The target is the HEPN domain-containing protein from Methanobrevibacter, possibly one domain of it.

Target sequence: MFDFSHYCDVGDYLINVPSEANIRSGISRYYYYSGLCCVRRYLVETMNETEFINAFNIHKRICDRLINSCDDTEASIGEKLIQLKELRNNADYDWRLGLDYFNENLNNVQRDSKIILEQIEALRNSPPLEL
Starting binder, the first parent sequence: SDLENMSIDELIAKAKSMIISVENNPVSKSDVPEVIAVFVVLPDKIRGKIAEADIAGDEEALQYYKNLADKIMELEMEELKIPFEKLDNQ

The two are predicted to dock like this:
């Protein structure tokens, strides 16, 4: 089984050489790991929500599913994912933003991606009751 | 470096050939940085095309390059999975 912590390790590797390209790339990887890899696996494998296997527009659909959850932990993950998704969009697309912007947000991205990993592991061990 | 002189098309071709190489050969920890380097340069170059399209008001090109950036990130995730899985199994 693939260990998704490797993508956080890639992010950590990149920010040790703190060029703008490396920092932008690290932010993208912290988000993709927490959003696409570990959260999607939780929804599909633990919650049996098979619509997330090959969904078009998967980023928005995952965020919407979590933020609208009645479970407080799922909703908390959704709030973090929405913020991380915005930072990833800026890192990937926004050519006007510079290194100072990304450096100011980098610690929050690292912290929140690792908190999501911990929260997902807790949910995998004690999932919400399906109603 | 040589990567920064390559076109987007050349870098995509290089990334695809790296997938084949990591699938078919033994890997070491030093192979991971080579994959990462391609996937730092690619999004950076695509962002340059996004800037050109945005400045020109070319919405079709803007959407094309935003979609390409997303496709490149997905390709990287799949490509890095292979060497990490191999290293975990050694």
């Amino acid at each position: 089984m693939f260990d998704f912590s490797h993508y956080c390790d890639v992010g950590d590797y990149l920010i040790n050489v703190p060029s703008e390209a490396n920092i932008r790339s690290g932010i993208s990887r912290y988000y993709y790991y927490s959003g696409l890899c570990c959260v999607r696996r939780y929804l599909v494998e633990t919650m049996n929500e098979t619509e997330f296997i090959n969904a078009f527009n998967i980023h928005k659909r995952i965020c919407d599913r979590l933020i609208n959850s009645c479970d407080d932990t799922e909703a908390s993950i959704g709030e973090k994912l929405i913020q991380l998704k915005e930072l990833r969009n800026n890192a990937d697309y926004d050519w006007r933003l510079g290194l100072d912007y990304f450096n100011e947000n980098l610690n929050n991205v690292q912290r929140d991606s690792k908190i999501i990993l911990e929260q997902i592991e807790a949910l995998r061990n004690s999932p919400p009751l399906e109603l | 470096s040589d990567l920064e002189n390559m076109s987007i098309d050349e870098l995509i071709a290089k990334a695809k050939s790296m997938i084949i190489s990591v699938e078919n050969n033994p890997v070491s920890k030093s192979d991971v940085p080579e994959v990462i380097a391609v996937f730092v340069v690619l999004p950076d170059k695509i962002r340059g095309k996004i800037a050109e399209a945005d400045i020109a008001g070319d919405e079709e090109a803007l959407q094309y390059y935003k979609n390409l950036a997303d496709k490149i990130m997905e390709l990287e995730m799949e490509e890095l999975k292979i060497p990490f899985e191999k290293l975990d199994n050694q």

The structures and binding effects described here are all computed, not measured, and could be wrong.

Applied to the parent sequence, three changes made together, arginine 47 to glycine, aspartate 70 to tryptophan and lysine 81 to tyrosine, are predicted to disfavor binding strongly. In the parent, the binder's Arg47, in helix 2, packs on the target's Arg24, Tyr93 and Trp95 and hydrogen-bonds to the backbone of Ala91. Asp70, in helix 3, forms a salt bridge with the target's Arg88 and a hydrogen bond with Tyr93, while Lys81 only grazes Phe2. The variant has no reliably modelled pose, so its new contacts are unknown. A likely reason is that tryptophan cannot replace aspartate's charge opposite Arg88, but the three changes are not separated. The parent sequence stands.

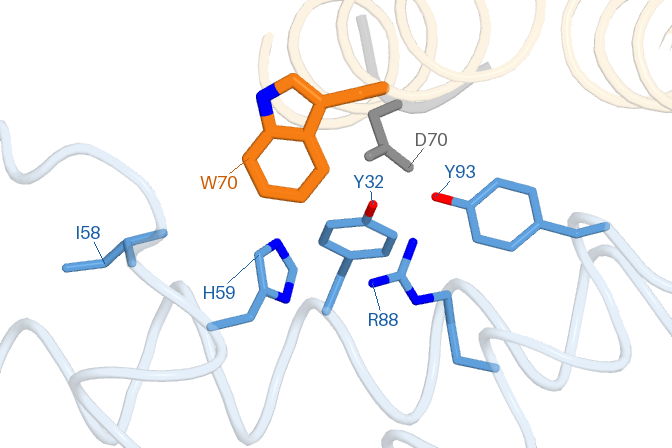
Aspartate 70 to tryptophan, laid onto the earlier design's pose, with the old side chain gray, the new one orange and target residues including Arg88 and Tyr93 blue. In every panel, a dashed line is a polar contact in that particular model; the text counts only contacts that most of the models share.

Isoleucine 36 to alanine with arginine 47 to tyrosine in the binder: likely a much poorer binder than the parent sequence. Ile36, in helix 2, packs on the target's Val10, Tyr13 and Leu14, and Arg47 makes the contacts already described. Again the model gives no trustworthy pose. Alanine offers less nonpolar surface to that trio, which may contribute, though the change at 47 could matter as much. The parent is kept.

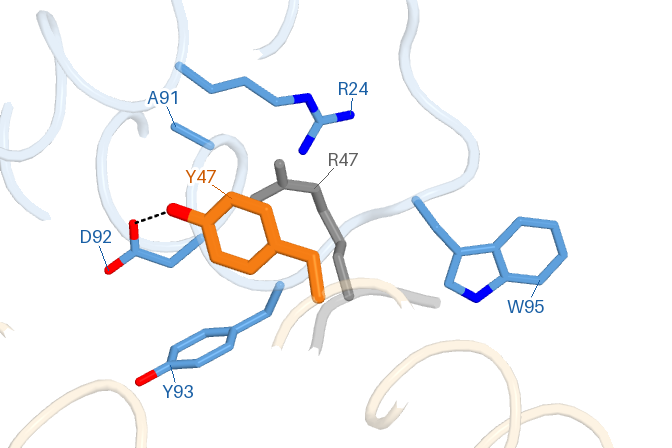
Arginine 47 to tyrosine, with the target's Arg24, Ala91, Asp92, Tyr93 and Trp95.

Binding to the target under aspartate 44 to leucine and lysine 81 to tyrosine is predicted to be badly impaired. Asp44, in helix 2, packs on the target's Ala21, and Lys81 has only its slight touch on Phe2. With the variant's placement uncertain, these modest parental contacts do not explain so large a loss. Neither change is carried forward.

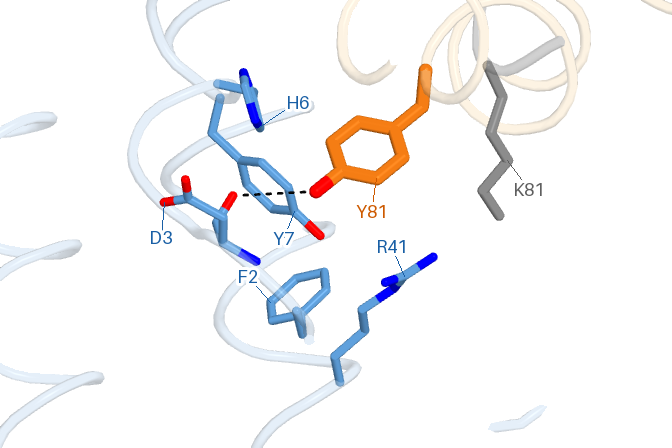
Lysine 81 to tyrosine, with the target's Phe2, Asp3, His6, Tyr7 and Arg41.

The variant with aspartate 70 to glutamate, lysine 81 to leucine and phenylalanine 84 to isoleucine is predicted to bind the target worse. Glu70 keeps the negative charge but, being longer, no longer pairs with the target's Arg88 and just brushes Tyr93. Leu81 now packs on Tyr7, and residue 84, near the end of helix 3, moves its packing from Phe2 to Phe4. The lost salt bridge is a plausible cause, so charge alone may not be enough at 70. The parent sequence remains.

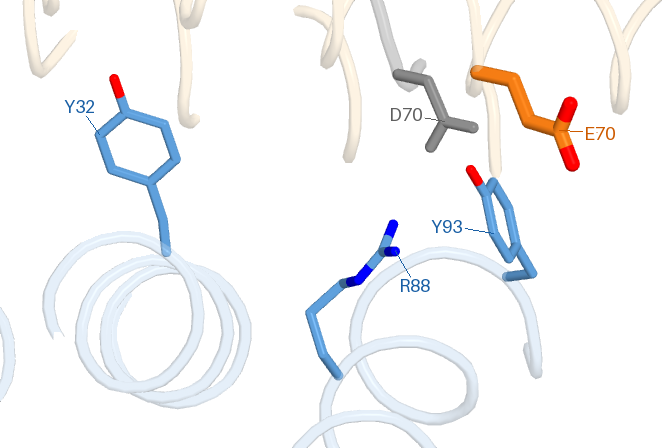
Aspartate 70 to glutamate, with the target's Tyr32, Arg88 and Tyr93.

The model predicts that arginine 47 to proline with glutamate 78 to asparagine greatly weakens the interface with the target. Glu78, in helix 3, has no lasting target contact in the parent, whereas Arg47 has several. The new pose is not dependable. Proline tends to disrupt helices, and position 47 lies within one, so this change is the likelier culprit. The parent is unchanged.

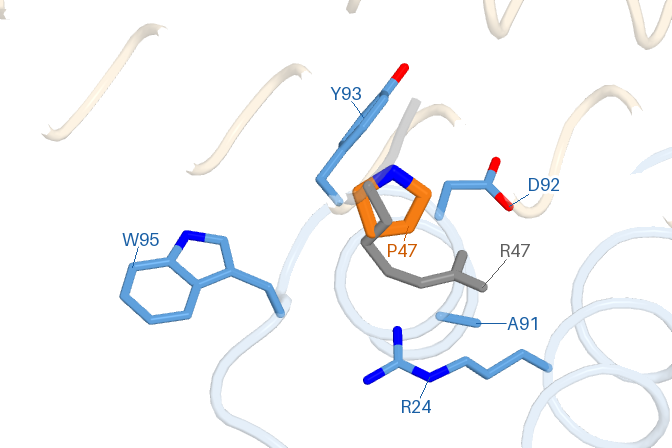
Arginine 47 to proline, with the target's Arg24, Ala91, Asp92, Tyr93 and Trp95.

Applied to the parent sequence, arginine 47 to alanine and isoleucine 50 to tyrosine are predicted to disfavor binding by a wide margin. Ile50, one helix turn beyond Arg47, packs on the target's Tyr93. No firm pose emerges for the variant. Alanine has neither arginine's reach nor its charge, which may cost the contacts around Ala91 and Trp95, but the bulkier Tyr50 cannot be excluded as a cause. Both changes are dropped.

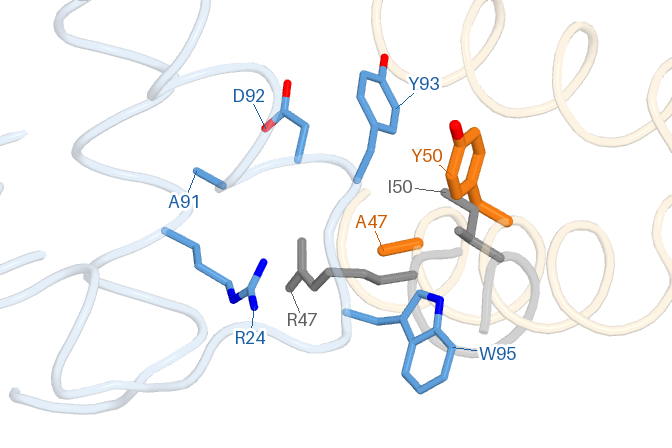
Arginine 47 to alanine and isoleucine 50 to tyrosine, with the target's Arg24, Ala91, Asp92, Tyr93 and Trp95.

Aspartate 54 to glutamate with asparagine 67 to glutamate in the binder: likely a poorer binder than the parent sequence. Glu54, in helix 2, retains both the hydrogen bond to the target's Trp95 and the salt bridge with Arg96. Residue 67, in helix 3, lacks a steady target contact before and after. The whole pose shifts, but the listed contacts do not explain the loss. The parent holds.

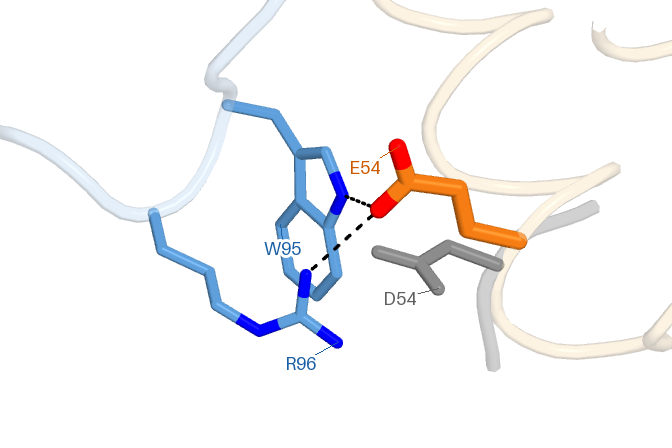
Aspartate 54 to glutamate, with the target's Trp95 and Arg96.

Binding to the target under alanine 51 to aspartate and leucine 80 to isoleucine is predicted to be severely impaired. Ala51, in helix 2, packs on the target's Trp95, while Leu80, in helix 3, has no stable contact. The variant's pose is unclear. A negative charge may sit poorly against Trp95's broad aromatic surface, though the change at 80 is not ruled out. The parent sequence stays.

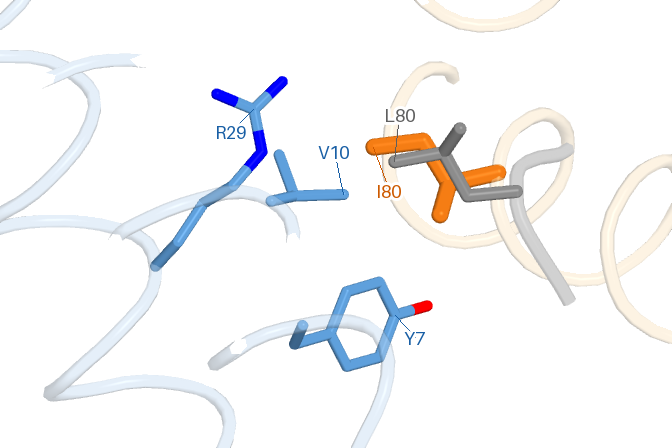
Leucine 80 to isoleucine, with the target's Tyr7, Val10 and Arg29.

The variant with proline 43 to leucine and alanine 69 to histidine is predicted to bind the target far better. Residue 43, in helix 2, goes from no steady contact to a light touch on the target's Arg29. Residue 69, in helix 3, goes from grazing Tyr93 to packing on Asp92 and Tyr93, perhaps because histidine's ring offers more surface than alanine. The pose also shifts: Met73 reaches Arg29 and Glu85 hydrogen-bonds to the backbone of Met1, while Val40 leaves Ala21 and Arg47 loses its bond to Ala91. The two changes share the credit, and this design becomes the parent sequence.

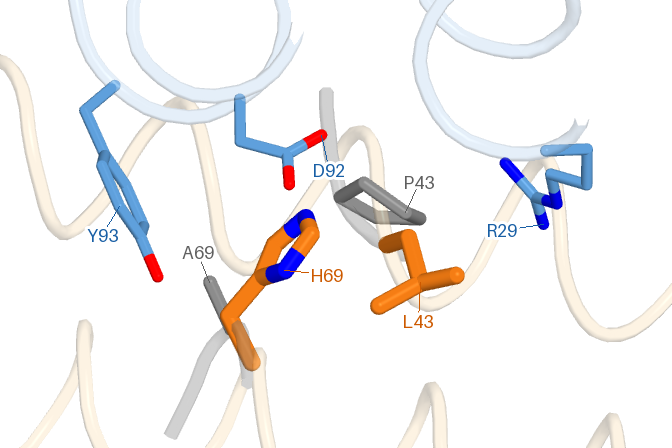
Alanine 69 to histidine and proline 43 to leucine, with the target's Arg29, Asp92 and Tyr93.

The model predicts that isoleucine 36 to leucine, glutamate 76 to lysine and leucine 80 to valine together weaken the interface with the target drastically. In the new parent, Glu76, in helix 3, forms a salt bridge with the target's Arg29 and a hydrogen bond with Tyr33. Ile36 still packs on Val10, Tyr13 and Leu14, and Leu80 barely meets Val10 and Tyr33. The resulting pose is unreliable. Lysine would place like charge near Arg29, a probable contributor. The parent carries on.

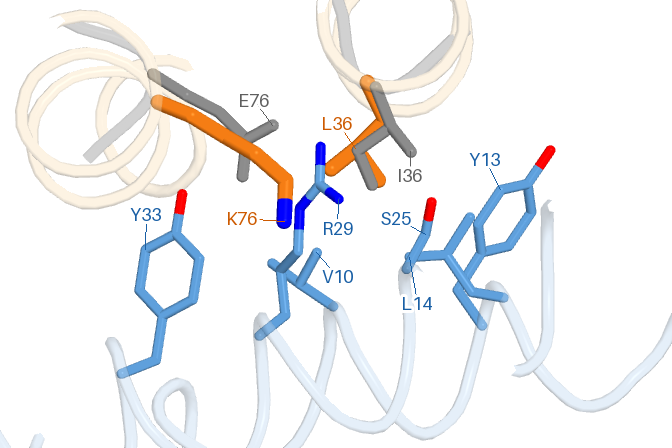
Isoleucine 36 to leucine and glutamate 76 to lysine, laid onto the earlier design's pose, with target residues including Val10, Tyr13, Leu14, Arg29 and Tyr33.

Applied to the parent sequence, aspartate 54 to serine, phenylalanine 84 to tyrosine and glutamate 85 to lysine are predicted to disfavor binding strongly. Ser54 merely skims the target's Trp95 and gives up the salt bridge with Arg96. Tyr84 keeps the packing on Phe2, His6 and Val10. Lys85 still packs on Phe2 but loses Met1, including the hydrogen bond to its backbone. Uncharged serine cannot pair with Arg96, which may explain part of the loss. The parent is retained.

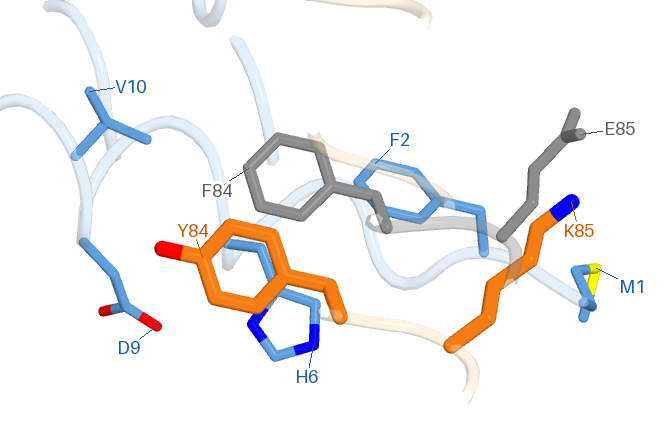
Phenylalanine 84 to tyrosine and glutamate 85 to lysine, with the target's Met1, Phe2, His6, Asp9 and Val10.

Isoleucine 55 to phenylalanine, histidine 69 to tyrosine and glutamate 85 to leucine in the binder: likely a far poorer binder than the parent sequence. Phe55, in helix 2, still packs on the target's Trp95, and Tyr69 even adds a hydrogen bond to Asp92. Leu85, however, loses all steady contact with Met1 and Phe2, and the pose shifts. Leucine's side chain cannot hydrogen-bond to Met1's backbone, a likely part of the problem. None of the three is adopted.

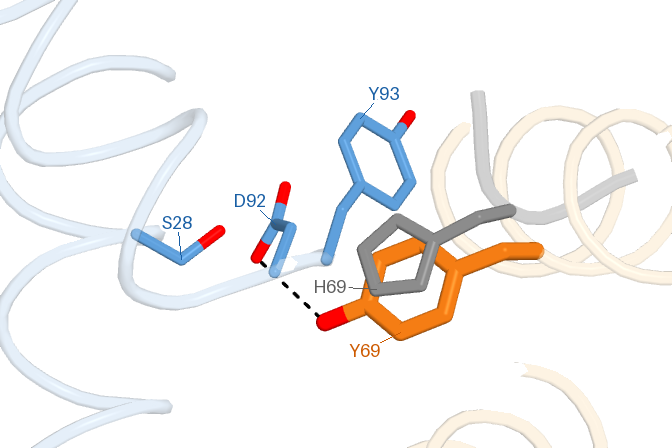
Histidine 69 to tyrosine, with the target's Ser28, Asp92 and Tyr93.

Binding to the target under proline 33 to lysine and leucine 80 to methionine is predicted to be heavily impaired. Pro33, in helix 2, packs on the target's Tyr13, but Lys33 finds no steady partner here. Met80 still grazes Tyr33, without Val10. Farther away, Glu85 loses its contacts with Met1, which may account for some of the loss. The parent sequence persists.

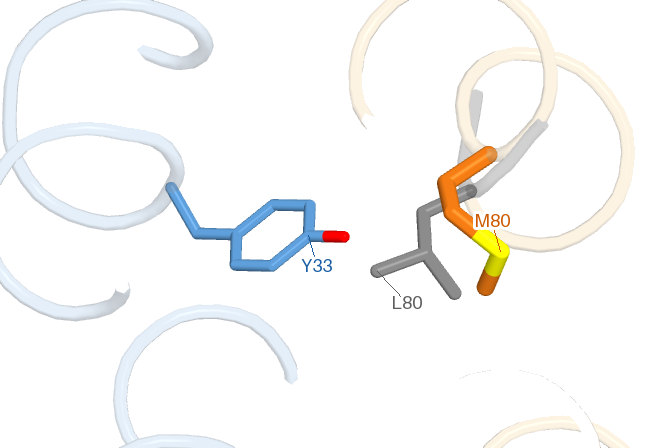
Leucine 80 to methionine, with the old binder laid onto the new pose and the target's Tyr33 shown.

The variant with proline 33 to lysine, valine 40 to phenylalanine and alanine 51 to lysine is predicted to bind the target better. Lys33 this time packs on the target's Tyr13, and Lys51 keeps the packing on Trp95. Phe40, in helix 2, extends from Leu14 to Ala21, Asn22 and Ser25, plausibly because its ring is larger than valine's side chain. Some contacts with Phe2 are lost in exchange. The changes are not separated, and all three enter the new parent sequence.

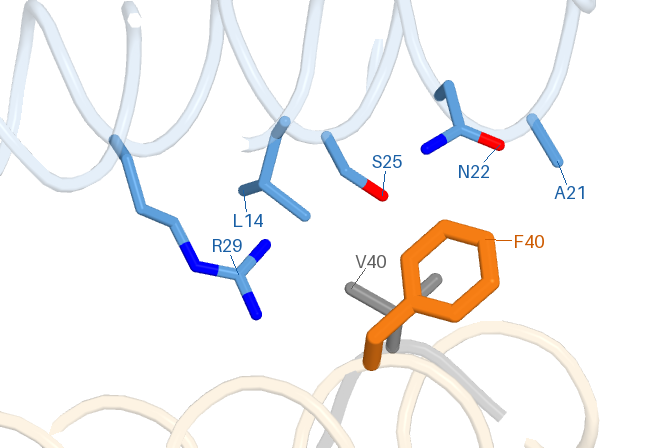
Valine 40 to phenylalanine, with the target's Leu14, Ala21, Asn22, Ser25 and Arg29.

The model predicts that lysine 33 to valine, isoleucine 55 to tryptophan and lysine 66 to valine greatly weaken the interface with the target. Yet each new side chain packs where the old one did: 33 on the target's Tyr13, 55 on Trp95, and 66, in helix 3, on Tyr93. Arg47 loses a hydrogen bond to Ser25, and Asp54 no longer packs on Trp95. These losses seem too small to explain the result. The parent remains in place.

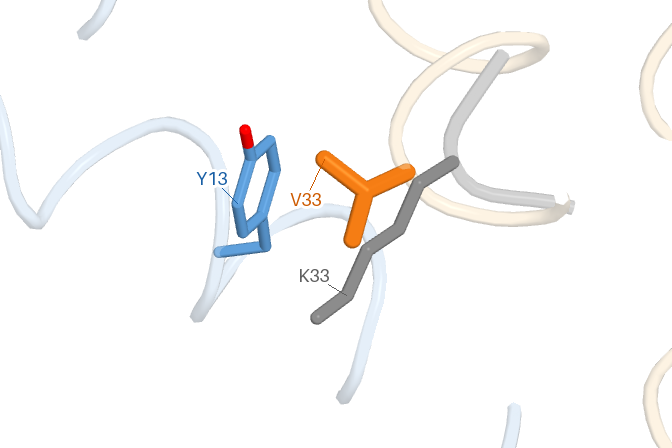
Lysine 33 to valine, with the target's Tyr13.

Applied to the parent sequence, lysine 33 to leucine, methionine 73 to tyrosine and methionine 77 to tryptophan are predicted to disfavor binding by a large margin. Leu33 keeps Tyr13. In helix 3, Tyr73 keeps the target's Arg29 and Tyr32 and gains a hydrogen bond to Ser28, while Trp77 adds Cys37 to Tyr32 and Tyr33. The contacts therefore do not explain the drop. The parent is left as it was.

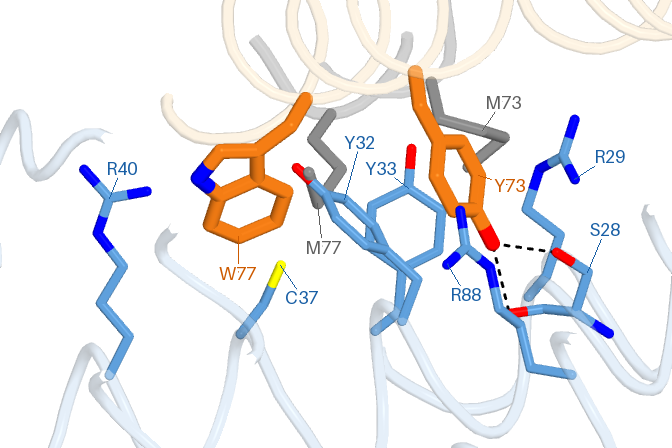
Methionine 73 to tyrosine and methionine 77 to tryptophan, with target residues including Ser28, Arg29, Tyr32, Tyr33 and Cys37.

Alanine 37 to aspartate with phenylalanine 84 to tyrosine in the binder: likely a better binder than the parent sequence. Ala37, in helix 2, has no steady contact, whereas Asp37 packs on the target's Tyr13 and hydrogen-bonds to it. Residue 84 goes from packing on His6 alone to Phe2, His6 and Asp9. Asp37's added polar group probably helps, but the two changes are not separated. Both are kept.

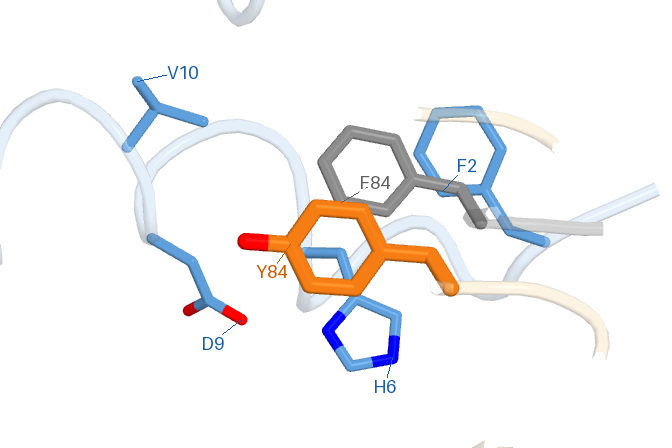
Phenylalanine 84 to tyrosine, with the target's Phe2, His6, Asp9 and Val10.

This last design is the best overall, and it is predicted to bind far better than the starting binder.

Best design: SDLENMSIDELIAKAKSMIISVENNPVSKSDVKEVIDVFFVLLDKIRGKIKEADIAGDEEALQYYKNLHDKIMELEMEELKIPYEKLDNQ

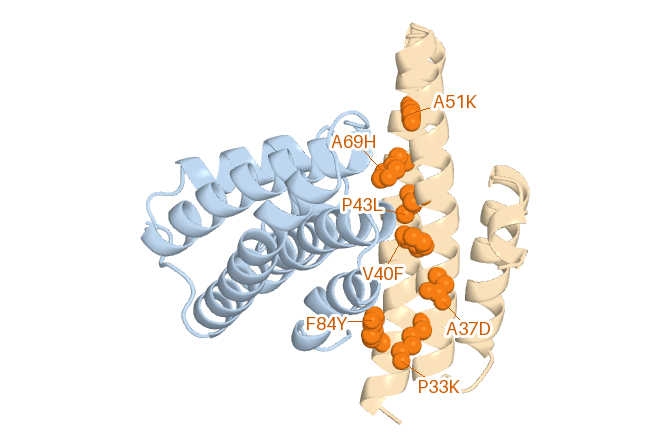
The whole complex, with the target pale blue, the binder pale orange and the side chains that differ from the start shown as orange spheres.

For this target, the predictions favor a binder that lays two helices across it. In helix 2, positions 36 and 40 call for nonpolar side chains against Val10, Tyr13 and Leu14, with an aromatic ring at 40 in the best design. Position 37 suits a small polar side chain that can bond to Tyr13. Arginine is favored at 47, since designs with glycine, tyrosine, proline or alanine there all fare far worse, though always alongside another change. Aspartate is favored at 54, near Trp95 and Arg96. At 51, lysine appears in an improved design and aspartate in a much weaker one.

In helix 3, aspartate at 70 and glutamate at 76 answer Arg88 and Arg29, and glutamate at 85 holds the backbone of Met1. Histidine at 69 and tyrosine at 84 supply rings for Asp92 and Tyr93 and for Phe2 and His6. Tyrosine at 84 also occurs in a failed combination, so its value depends on its company or is still unproven.

What to avoid, on these predictions, is removing or reversing the charges at 54, 70, 76 and 85, or breaking helix 2 with proline at 47. Lysine at 33 appears in both better and worse designs, so its own effect is open. Extra bulk at 55, 73 and 77 also deserves caution: it keeps or adds contacts, yet every design carrying it is predicted to be much weaker.